Client: How does a small helical binder grip a site that mixes oily side chains with acids and hydroxyl groups? The target is a PAS domain-containing protein from Nitrobacteraceae.

Target sequence: MIAGRPISEICRELAVSAEISHQSILAQLLRMASLEAARTGTRHQDDASIRDRLVGTWDWDIANDRVYADSKFARLFGVNADLASQGTPLQDWLDAIHPDDIDDVAADISRSLTTGQVFSREYRVVSHGDIHWVYARGKCTLDSSGKAVRFPGAIVDITREKIEDYNLSIAPT

Starting minibinder: MSRREELLDRLWSIYFRFRNMPKEERKARFDELKREVEEVFEELAAESSVLAKAQAIIFKYLLKRLERE

In silico complex, binder last:
């Protein structure tokens, strides 16, 4: 709560403002924060800082097949940070996705490219022998003819929430 | 459903049919998978060369992954 208002409500309002201002990555980050604040508000773990869980942003230049990402995003995916800032092929990022998740993630990306709908998905990333659960949200940007030219988005580490959900699912009834 | 969505549905239908085959059968029929995917990509490129390129990045990755299995 900030000034008596739910954080989820404030973030949702800011996301609308960012969308009006054509700040697609910012709008997606704020929508992610709004959804997470609403989720955690029912669990007493809602004050785990979004800052502590935010890992970063990406932007895929489709025509050149280069994904630009910040250093936090790159470390999570096991991609060299300098290469990520210069742009690397999409395959370098898909390689990090858990084998049981890759087909569904790829299908959702493929559908977003075709339809322009928001990409929004929880999945596992395998990095340095560890599994991290992430929530990713992005939306293609289109040229004047309606063709996807960029695919920006953001990602949040939700591993803690997944561990908590697992513990609840095996609790005695 | 748009033409692009129909072509996408065909691509994923082909992929999952072969993905769900027993490994030895898929291996023996891998050239068939490649031909079926290529036929859809020819139609997709006629609709949008940019979309065809984007989808090809994804499907080349997936097919290479299946071939290694």
């Amino acid at each position: 709560m900030i000034a008596g208002r739910p954080i989820s409500e404030i973030c949702r309002e800011l996301a609308v403002s960012a969308e009006i201002s054509h700040q697609s990555i910012l709008a997606q980050l704020l929508r992610m924060a709004s959804l997470e604040a609403a989720r955690t508000g029912t669990r007493h773990q809602d004050d785990a800082s979004i800052r502590d869980r935010l890992v970063g942003t990406w932007d895929w230049d489709i025509a050149n097949d280069r994904v630009y990402a910040d250093s936090k995003f790159a470390r999570l995916f096991g991609v060299n940070a300098d290469l990520a800032s210069q742009g690397t092929p999409l395959q370098d990022w898909l390689d990090a996705i858990h084998p049981d998740d890759i087909d569904d993630v790829a299908a959702d990306i493929s559908r977003s490219l075709t339809t322009g709908q928001v990409f929004s998905r929880e999945y596992r990333v395998v990095s340095h022998g560890d599994i991290h659960w992430v929530y990713a949200r992005g939306k293609c940007t289109l040229d004047s003819s309606g063709k996807a030219v960029r695919f920006p988005g953001a990602i949040v580490d939700i591993t803690r929430e997944k561990i908590e959900d697992y513990n609840l699912s095996i609790a005695p009834t | 459903m748009s033409r692009r969505e129909e072509l996408l549905d065909r691509l994923w239908s082909i992929y999952f049919r072969f993905r769900n085959m027993p490994k030895e059968e898929r291996k023996a029929r891998f050239d068939e998978l490649k031909r079926e995917v290529e036929e859809v990509f020819e139609e997709l490129a006629a609709e949008s060369s940019v979309l065809a390129k984007a989808q090809a990045i994804i499907f080349k990755y997936l097919l290479k992954r299946l071939e290694r299995e």

Consultant: It has to cover nonpolar surface while giving partners to the polar groups it buries, here using helices 1 and 3. All structures and outcomes we discuss come from computation, with nothing measured. Each candidate is compared with the reference, the best design so far. Replaced residues are the binder's, and the contacts listed for them are the target's.

Client: Take L to I at position 51 with Y to P at position 61, both in helix 3. L51 lies against L113 and T114. Y61 touches Q91 and I102 and hydrogen bonds with L94 and D95.

Consultant: The pair is predicted to be harmful, and no reliable binding arrangement emerges. Proline may disrupt the helix, but the effects cannot be separated.

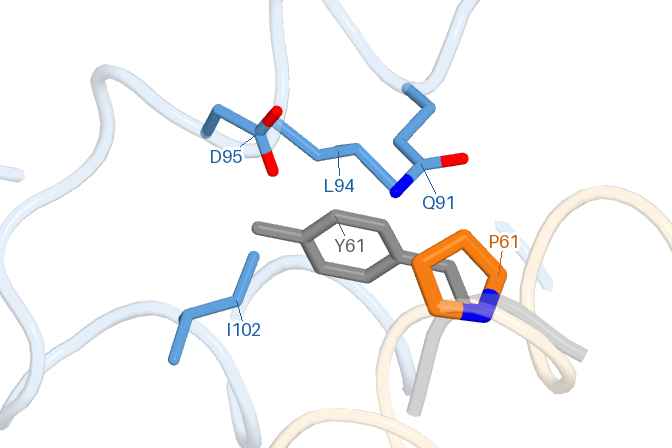
Y to P at position 61 near target Q91, L94, D95 and I102, with the old side chain gray, the new orange and the target's residues blue. The close-ups each come from a single predicted structure, whose polar contacts are dashed; only those that persist from model to model count as bonds in the text.

Client: What about V to M at position 50, in helix 3? V50 touches K147.

Consultant: Predicted binding is stronger, and this becomes the reference. M50 rests on A63 instead, which its longer, flexible side chain probably reaches more easily.

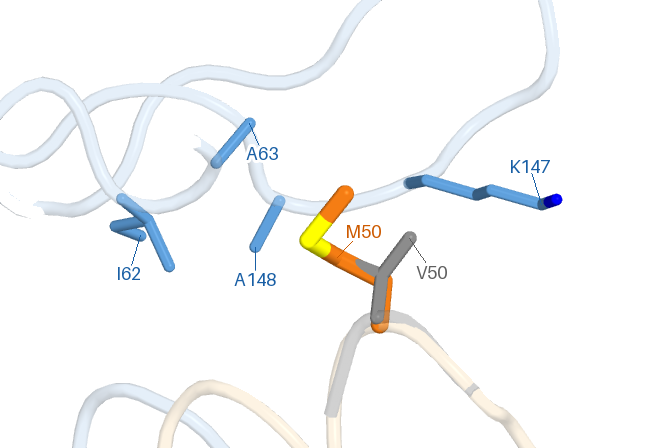
V to M at position 50, with target I62, A63, K147 and A148.

Client: And W to L at position 12, in helix 1? W12 covers A106, A107 and S110 and hydrogen bonds to S110.

Consultant: It underperforms badly in silico. L12 keeps only A107. Small target residues leave room for a broad ring, and leucine probably cannot fill it.

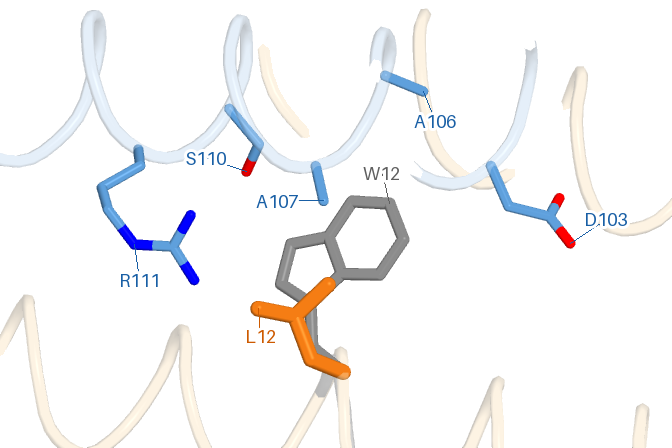
W to L at position 12, with target A106, A107 and S110.

Client: Then W to F at position 12, against those same residues?

Consultant: Predicted binding is again much weaker. F12 touches A107 and S110 but loses A106 and the hydrogen bond. Tryptophan's size and ring NH may both matter.

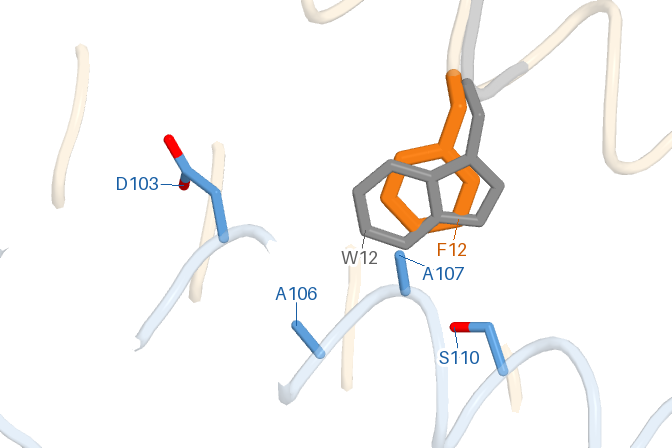
W to F at position 12, with target A106, A107 and S110.

Client: Consider Y to A at position 61, where tyrosine meets Q91, L94, D95 and I102.

Consultant: That is predicted to be deleterious. A61 touches only Q91. Binder L62 picks up target I102 and binder R65 bonds to the target's L94 backbone, apparently without making up for the ring and its hydrogen bonds.

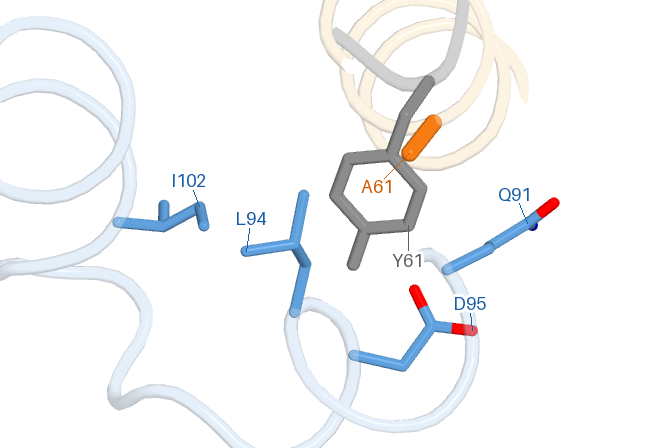
Y to A at position 61, with target Q91, L94, D95 and I102.

Client: How about R to K at position 19? This helix 1 arginine forms a salt bridge with D103.

Consultant: The candidate outperforms in silico and is the new reference. K19 keeps the bridge and also lies against D103. Lysine may fit more comfortably, though the contacts say little about why.

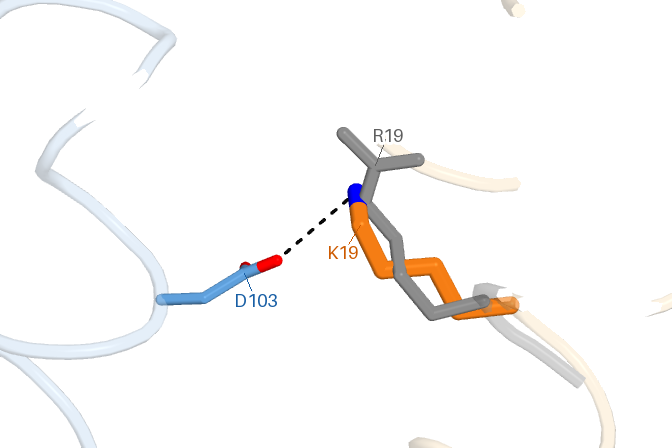
R to K at position 19, with target D103.

Client: In helix 1, take E to Y at position 5 with D to E at position 9. Both old residues form salt bridges with R111, and E5 touches T115.

Consultant: Together they are predicted to be neutral, so the reference stays. Y5 meets T114 and T115, while E9 has no lasting partner. The bridges may be worth little, or the ring may offset their loss.

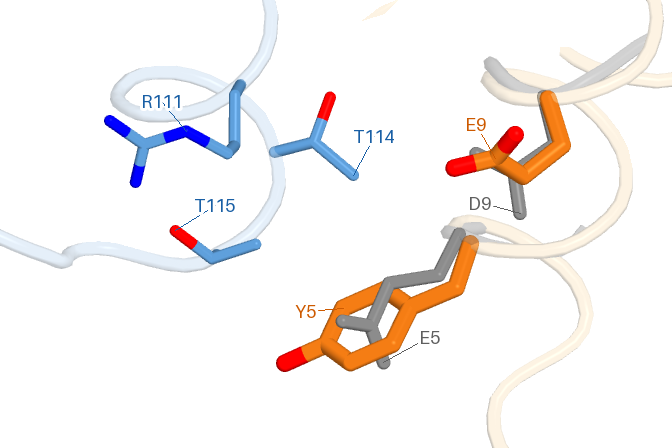
E to Y at position 5 and D to E at position 9, with target R111, T114 and T115.

Client: What of Y to N at position 15 with F to N at position 59? Y15, in helix 1, hydrogen bonds to D103. F59, in helix 3, only grazes S110.

Consultant: This is predicted to be very harmful, leaving no dependable model of the complex. Swapping rings for small polar groups could undermine the fold as well as the interface.

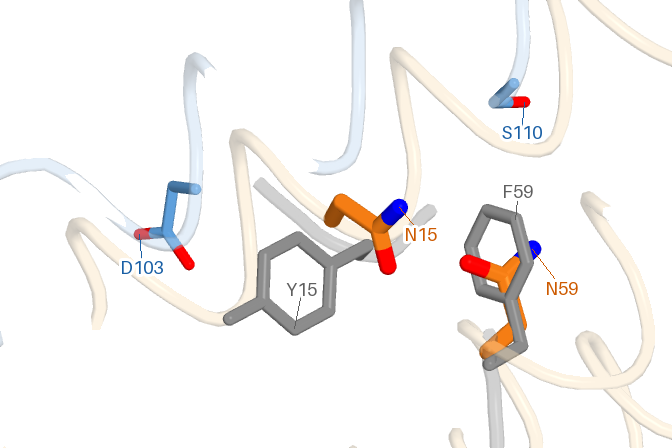
Y to N at position 15 and F to N at position 59, laid onto the earlier design's pose, with target D103 and S110.

Client: Suppose L to H at position 8 comes with Y to A at position 61. L8, in helix 1, touches S110, R111 and T114. Y61 still meets Q91, L94, D95 and I102.

Consultant: The combination is predicted to be beneficial, and both replacements enter the reference. H8 keeps leucine's contacts and adds hydrogen bonds to S110 and the R111 backbone, while A61 touches only Q91. Since A61 alone underperforms on an earlier reference, histidine's fit to this polar patch is the likely cause, though it is never tried alone.

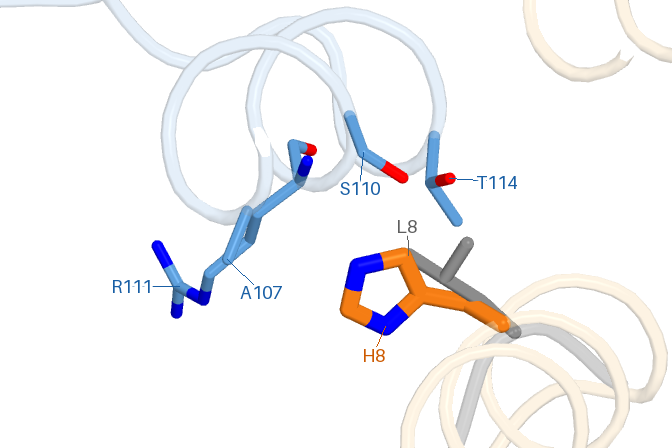
L to H at position 8, with target S110, R111 and T114.

Client: Now I to L at position 58, in helix 3? I58 sits against W60 and S110.

Consultant: It is predicted to be harmless, and I58 stays. L58 trades W60 for L90, A106 and I109, keeping S110. A similarly sized aliphatic group seems to serve equally well.

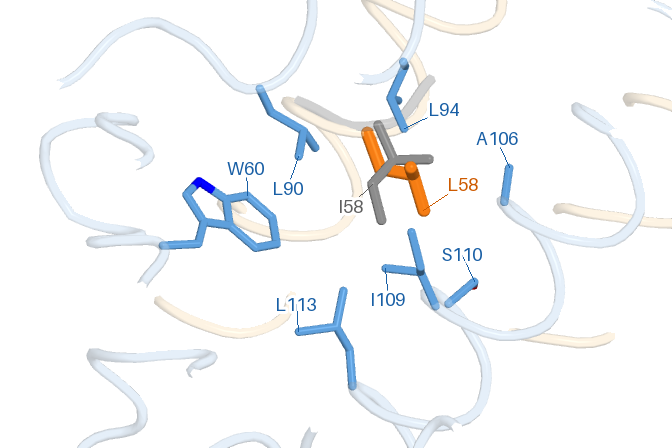
I to L at position 58, with target W60, L90, A106, I109 and S110.

Client: And I to F at position 58, from those same W60 and S110 contacts?

Consultant: Predicted binding is far weaker. F58 adds L90, L94, A106 and I109, but binder K53, A54 and Q55 lose contacts. The ring may wedge the helix away.

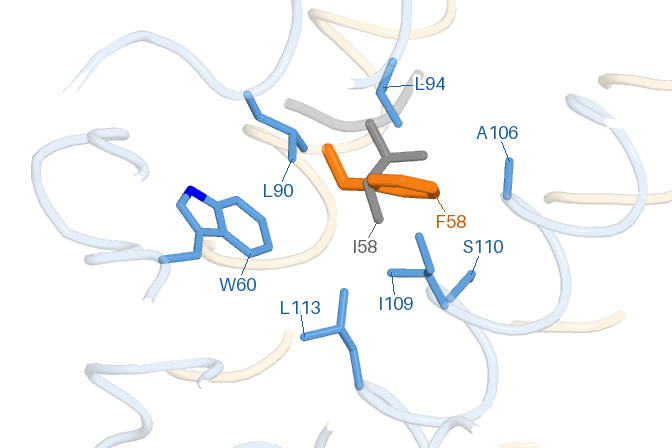
I to F at position 58, with target W60, L90, L94, A106, I109 and S110.

Client: What about R to S at position 4, in helix 1? R4 just brushes T114.

Consultant: Predicted binding is essentially unchanged, as is the reference. S4 also skims T114, suggesting a peripheral position.

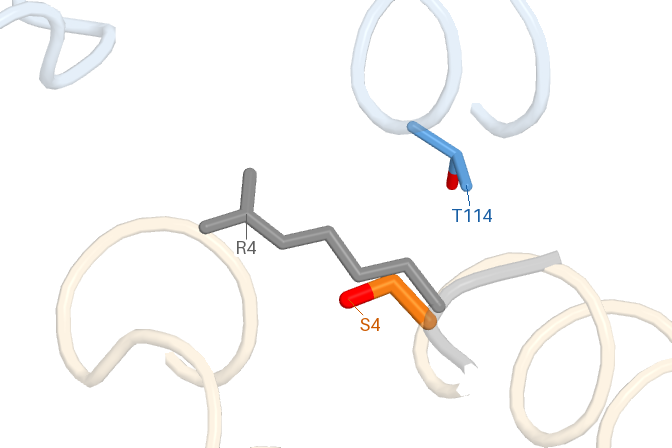
R to S at position 4, with target T114.

Client: Consider I to W at position 58, again starting beside W60 and S110.

Consultant: It is predicted to be strongly deleterious. W58 touches L90, L94 and I109 and hydrogen bonds to the A106 backbone, but binder H8 and R65 lose bonds to the target's backbone. As with phenylalanine, excess bulk is the probable trouble.

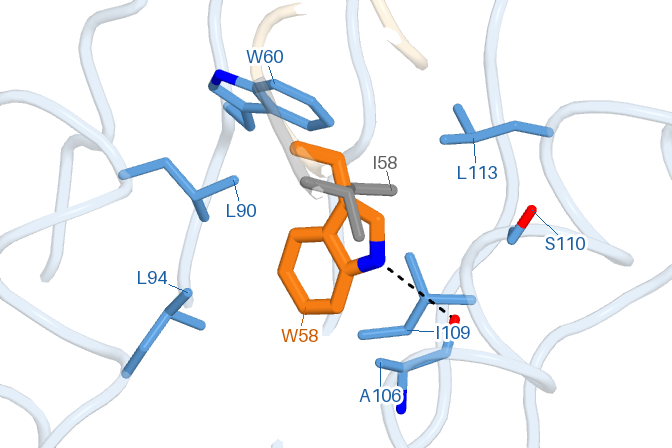
I to W at position 58, with target W60, L90, L94, A106 and I109.

Client: And K to Y at position 64, in helix 3? K64 lies along Q91.

Consultant: This underperforms by a wide margin in silico. Y64 hardly reaches Q91, and binder H8 loses its bond to target R111. Lysine's charge or flexibility may matter, but these small shifts do not explain the drop.

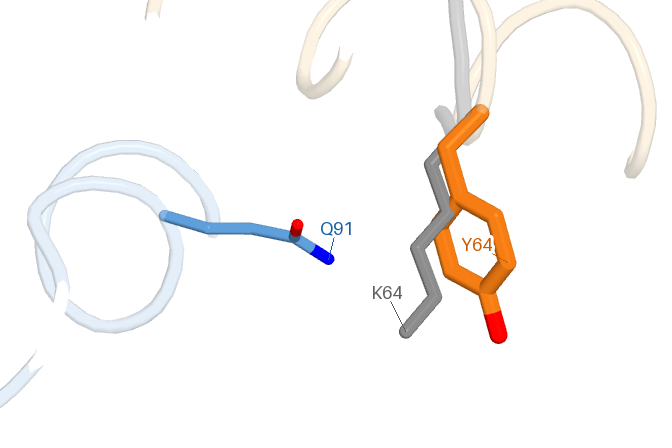
K to Y at position 64, with target Q91.

Client: Take I to T at position 58 with L to V at position 62. I58 meets W60 and S110, and L62, also in helix 3, covers I102 and A106.

Consultant: Predicted binding is much weaker. T58 shifts to A106 and I109, and V62 keeps only I102. Smaller side chains, one of them polar, probably underfill this oily surface, though either could be responsible.

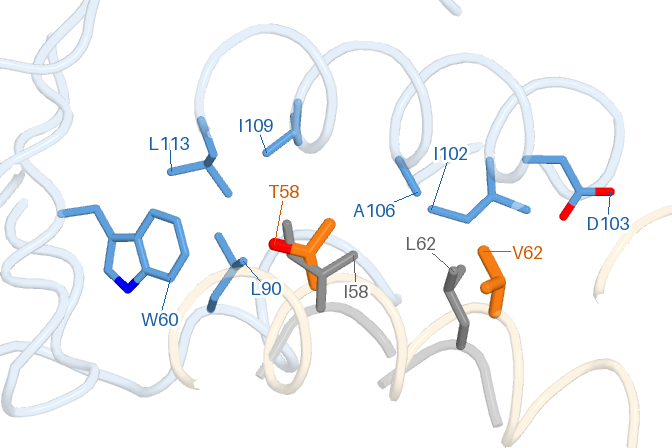
I to T at position 58 and L to V at position 62, with target W60, I102, A106 and I109.

Client: How about E to N at position 5? In this reference E5 touches T115.

Consultant: That is predicted to be neutral and is not kept. N5 grazes T114 and T115, so the acid seems dispensable. Binder H8 loses its bond to target R111 here too, so that loss alone probably explains little.

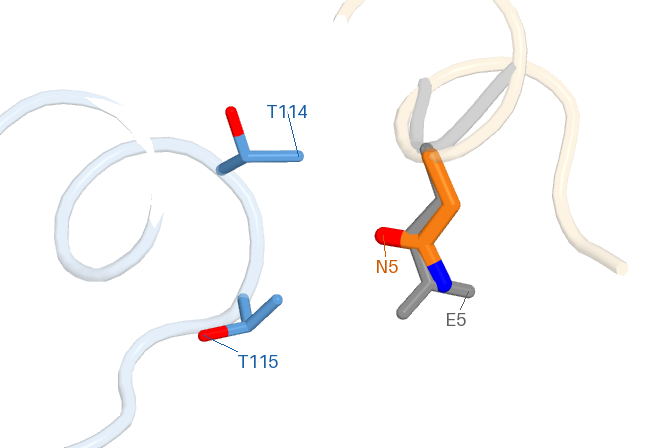
E to N at position 5, with target T114 and T115.

Client: What of E to A at position 5 with L to I at position 51? E5 touches T115, and L51 covers L113 and T114.

Consultant: The pair is predicted to be severely harmful. A5 only brushes T114, and I51 scarcely reaches L113. Position 5 tolerates other residues, so isoleucine's different branching is suspect, but it is never tried alone.

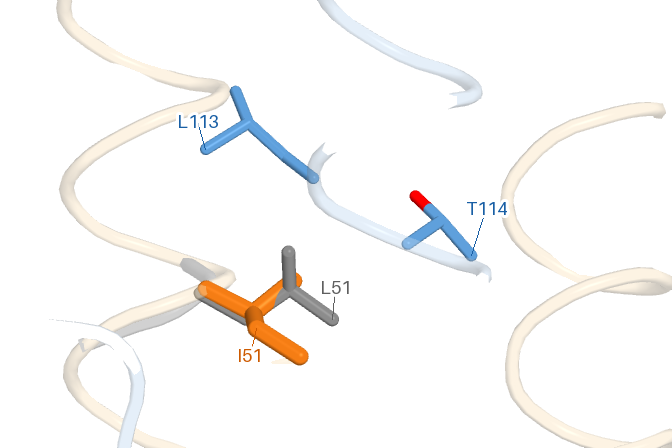
L to I at position 51, with target L113 and T114.

Client: And Y to F at position 15 with F to L at position 16? Both old helix 1 rings touch D103, and Y15 hydrogen bonds to it.

Consultant: The candidate underperforms in silico. F15 keeps the contact but has no hydroxyl to donate, and L16 has no stable partner. Either loss could account for it.

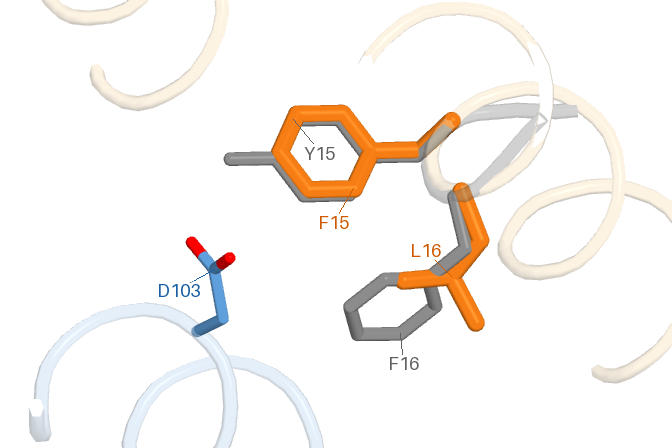
Y to F at position 15 and F to L at position 16, with target D103.

Client: Which design comes out best overall?

Consultant: The one carrying H8, K19, M50 and A61. Its interface is confidently modelled, and its predicted binding is far stronger than the starting design's.

Final sequence: MSRREELHDRLWSIYFRFKNMPKEERKARFDELKREVEEVFEELAAESSMLAKAQAIIFKALLKRLERE

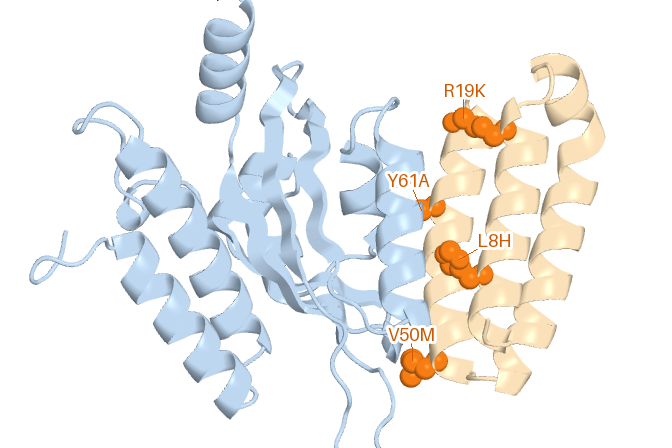
The whole final complex, with the target pale blue, the binder pale orange and side chains that differ from the start as orange spheres.

Client: So what does this target want from a binder?

Consultant: In helix 1, the predictions favor W12 over target A106, A107 and S110, and probably H8 hydrogen bonding nearby. They favor K19 at target D103, with Y15 and F16 retained beside it. Binder positions 4 and 5 look permissive.

In helix 3, they favor M50 against target I62 and A63, isoleucine or leucine at 58, and K64 along target Q91, with L51 and L62 best left alone. Binder Q55 hydrogen bonds to target S110 and T114, and binder R65 and R68 engage target D95, though none of these is varied. A61 is no gain in itself.

The predictions argue against leucine or phenylalanine at 12, aromatic bulk at 58, tyrosine at 64 and, less certainly, proline at 61. A side chain that touches more of the target can still weaken predicted binding, apparently by displacing its neighbours.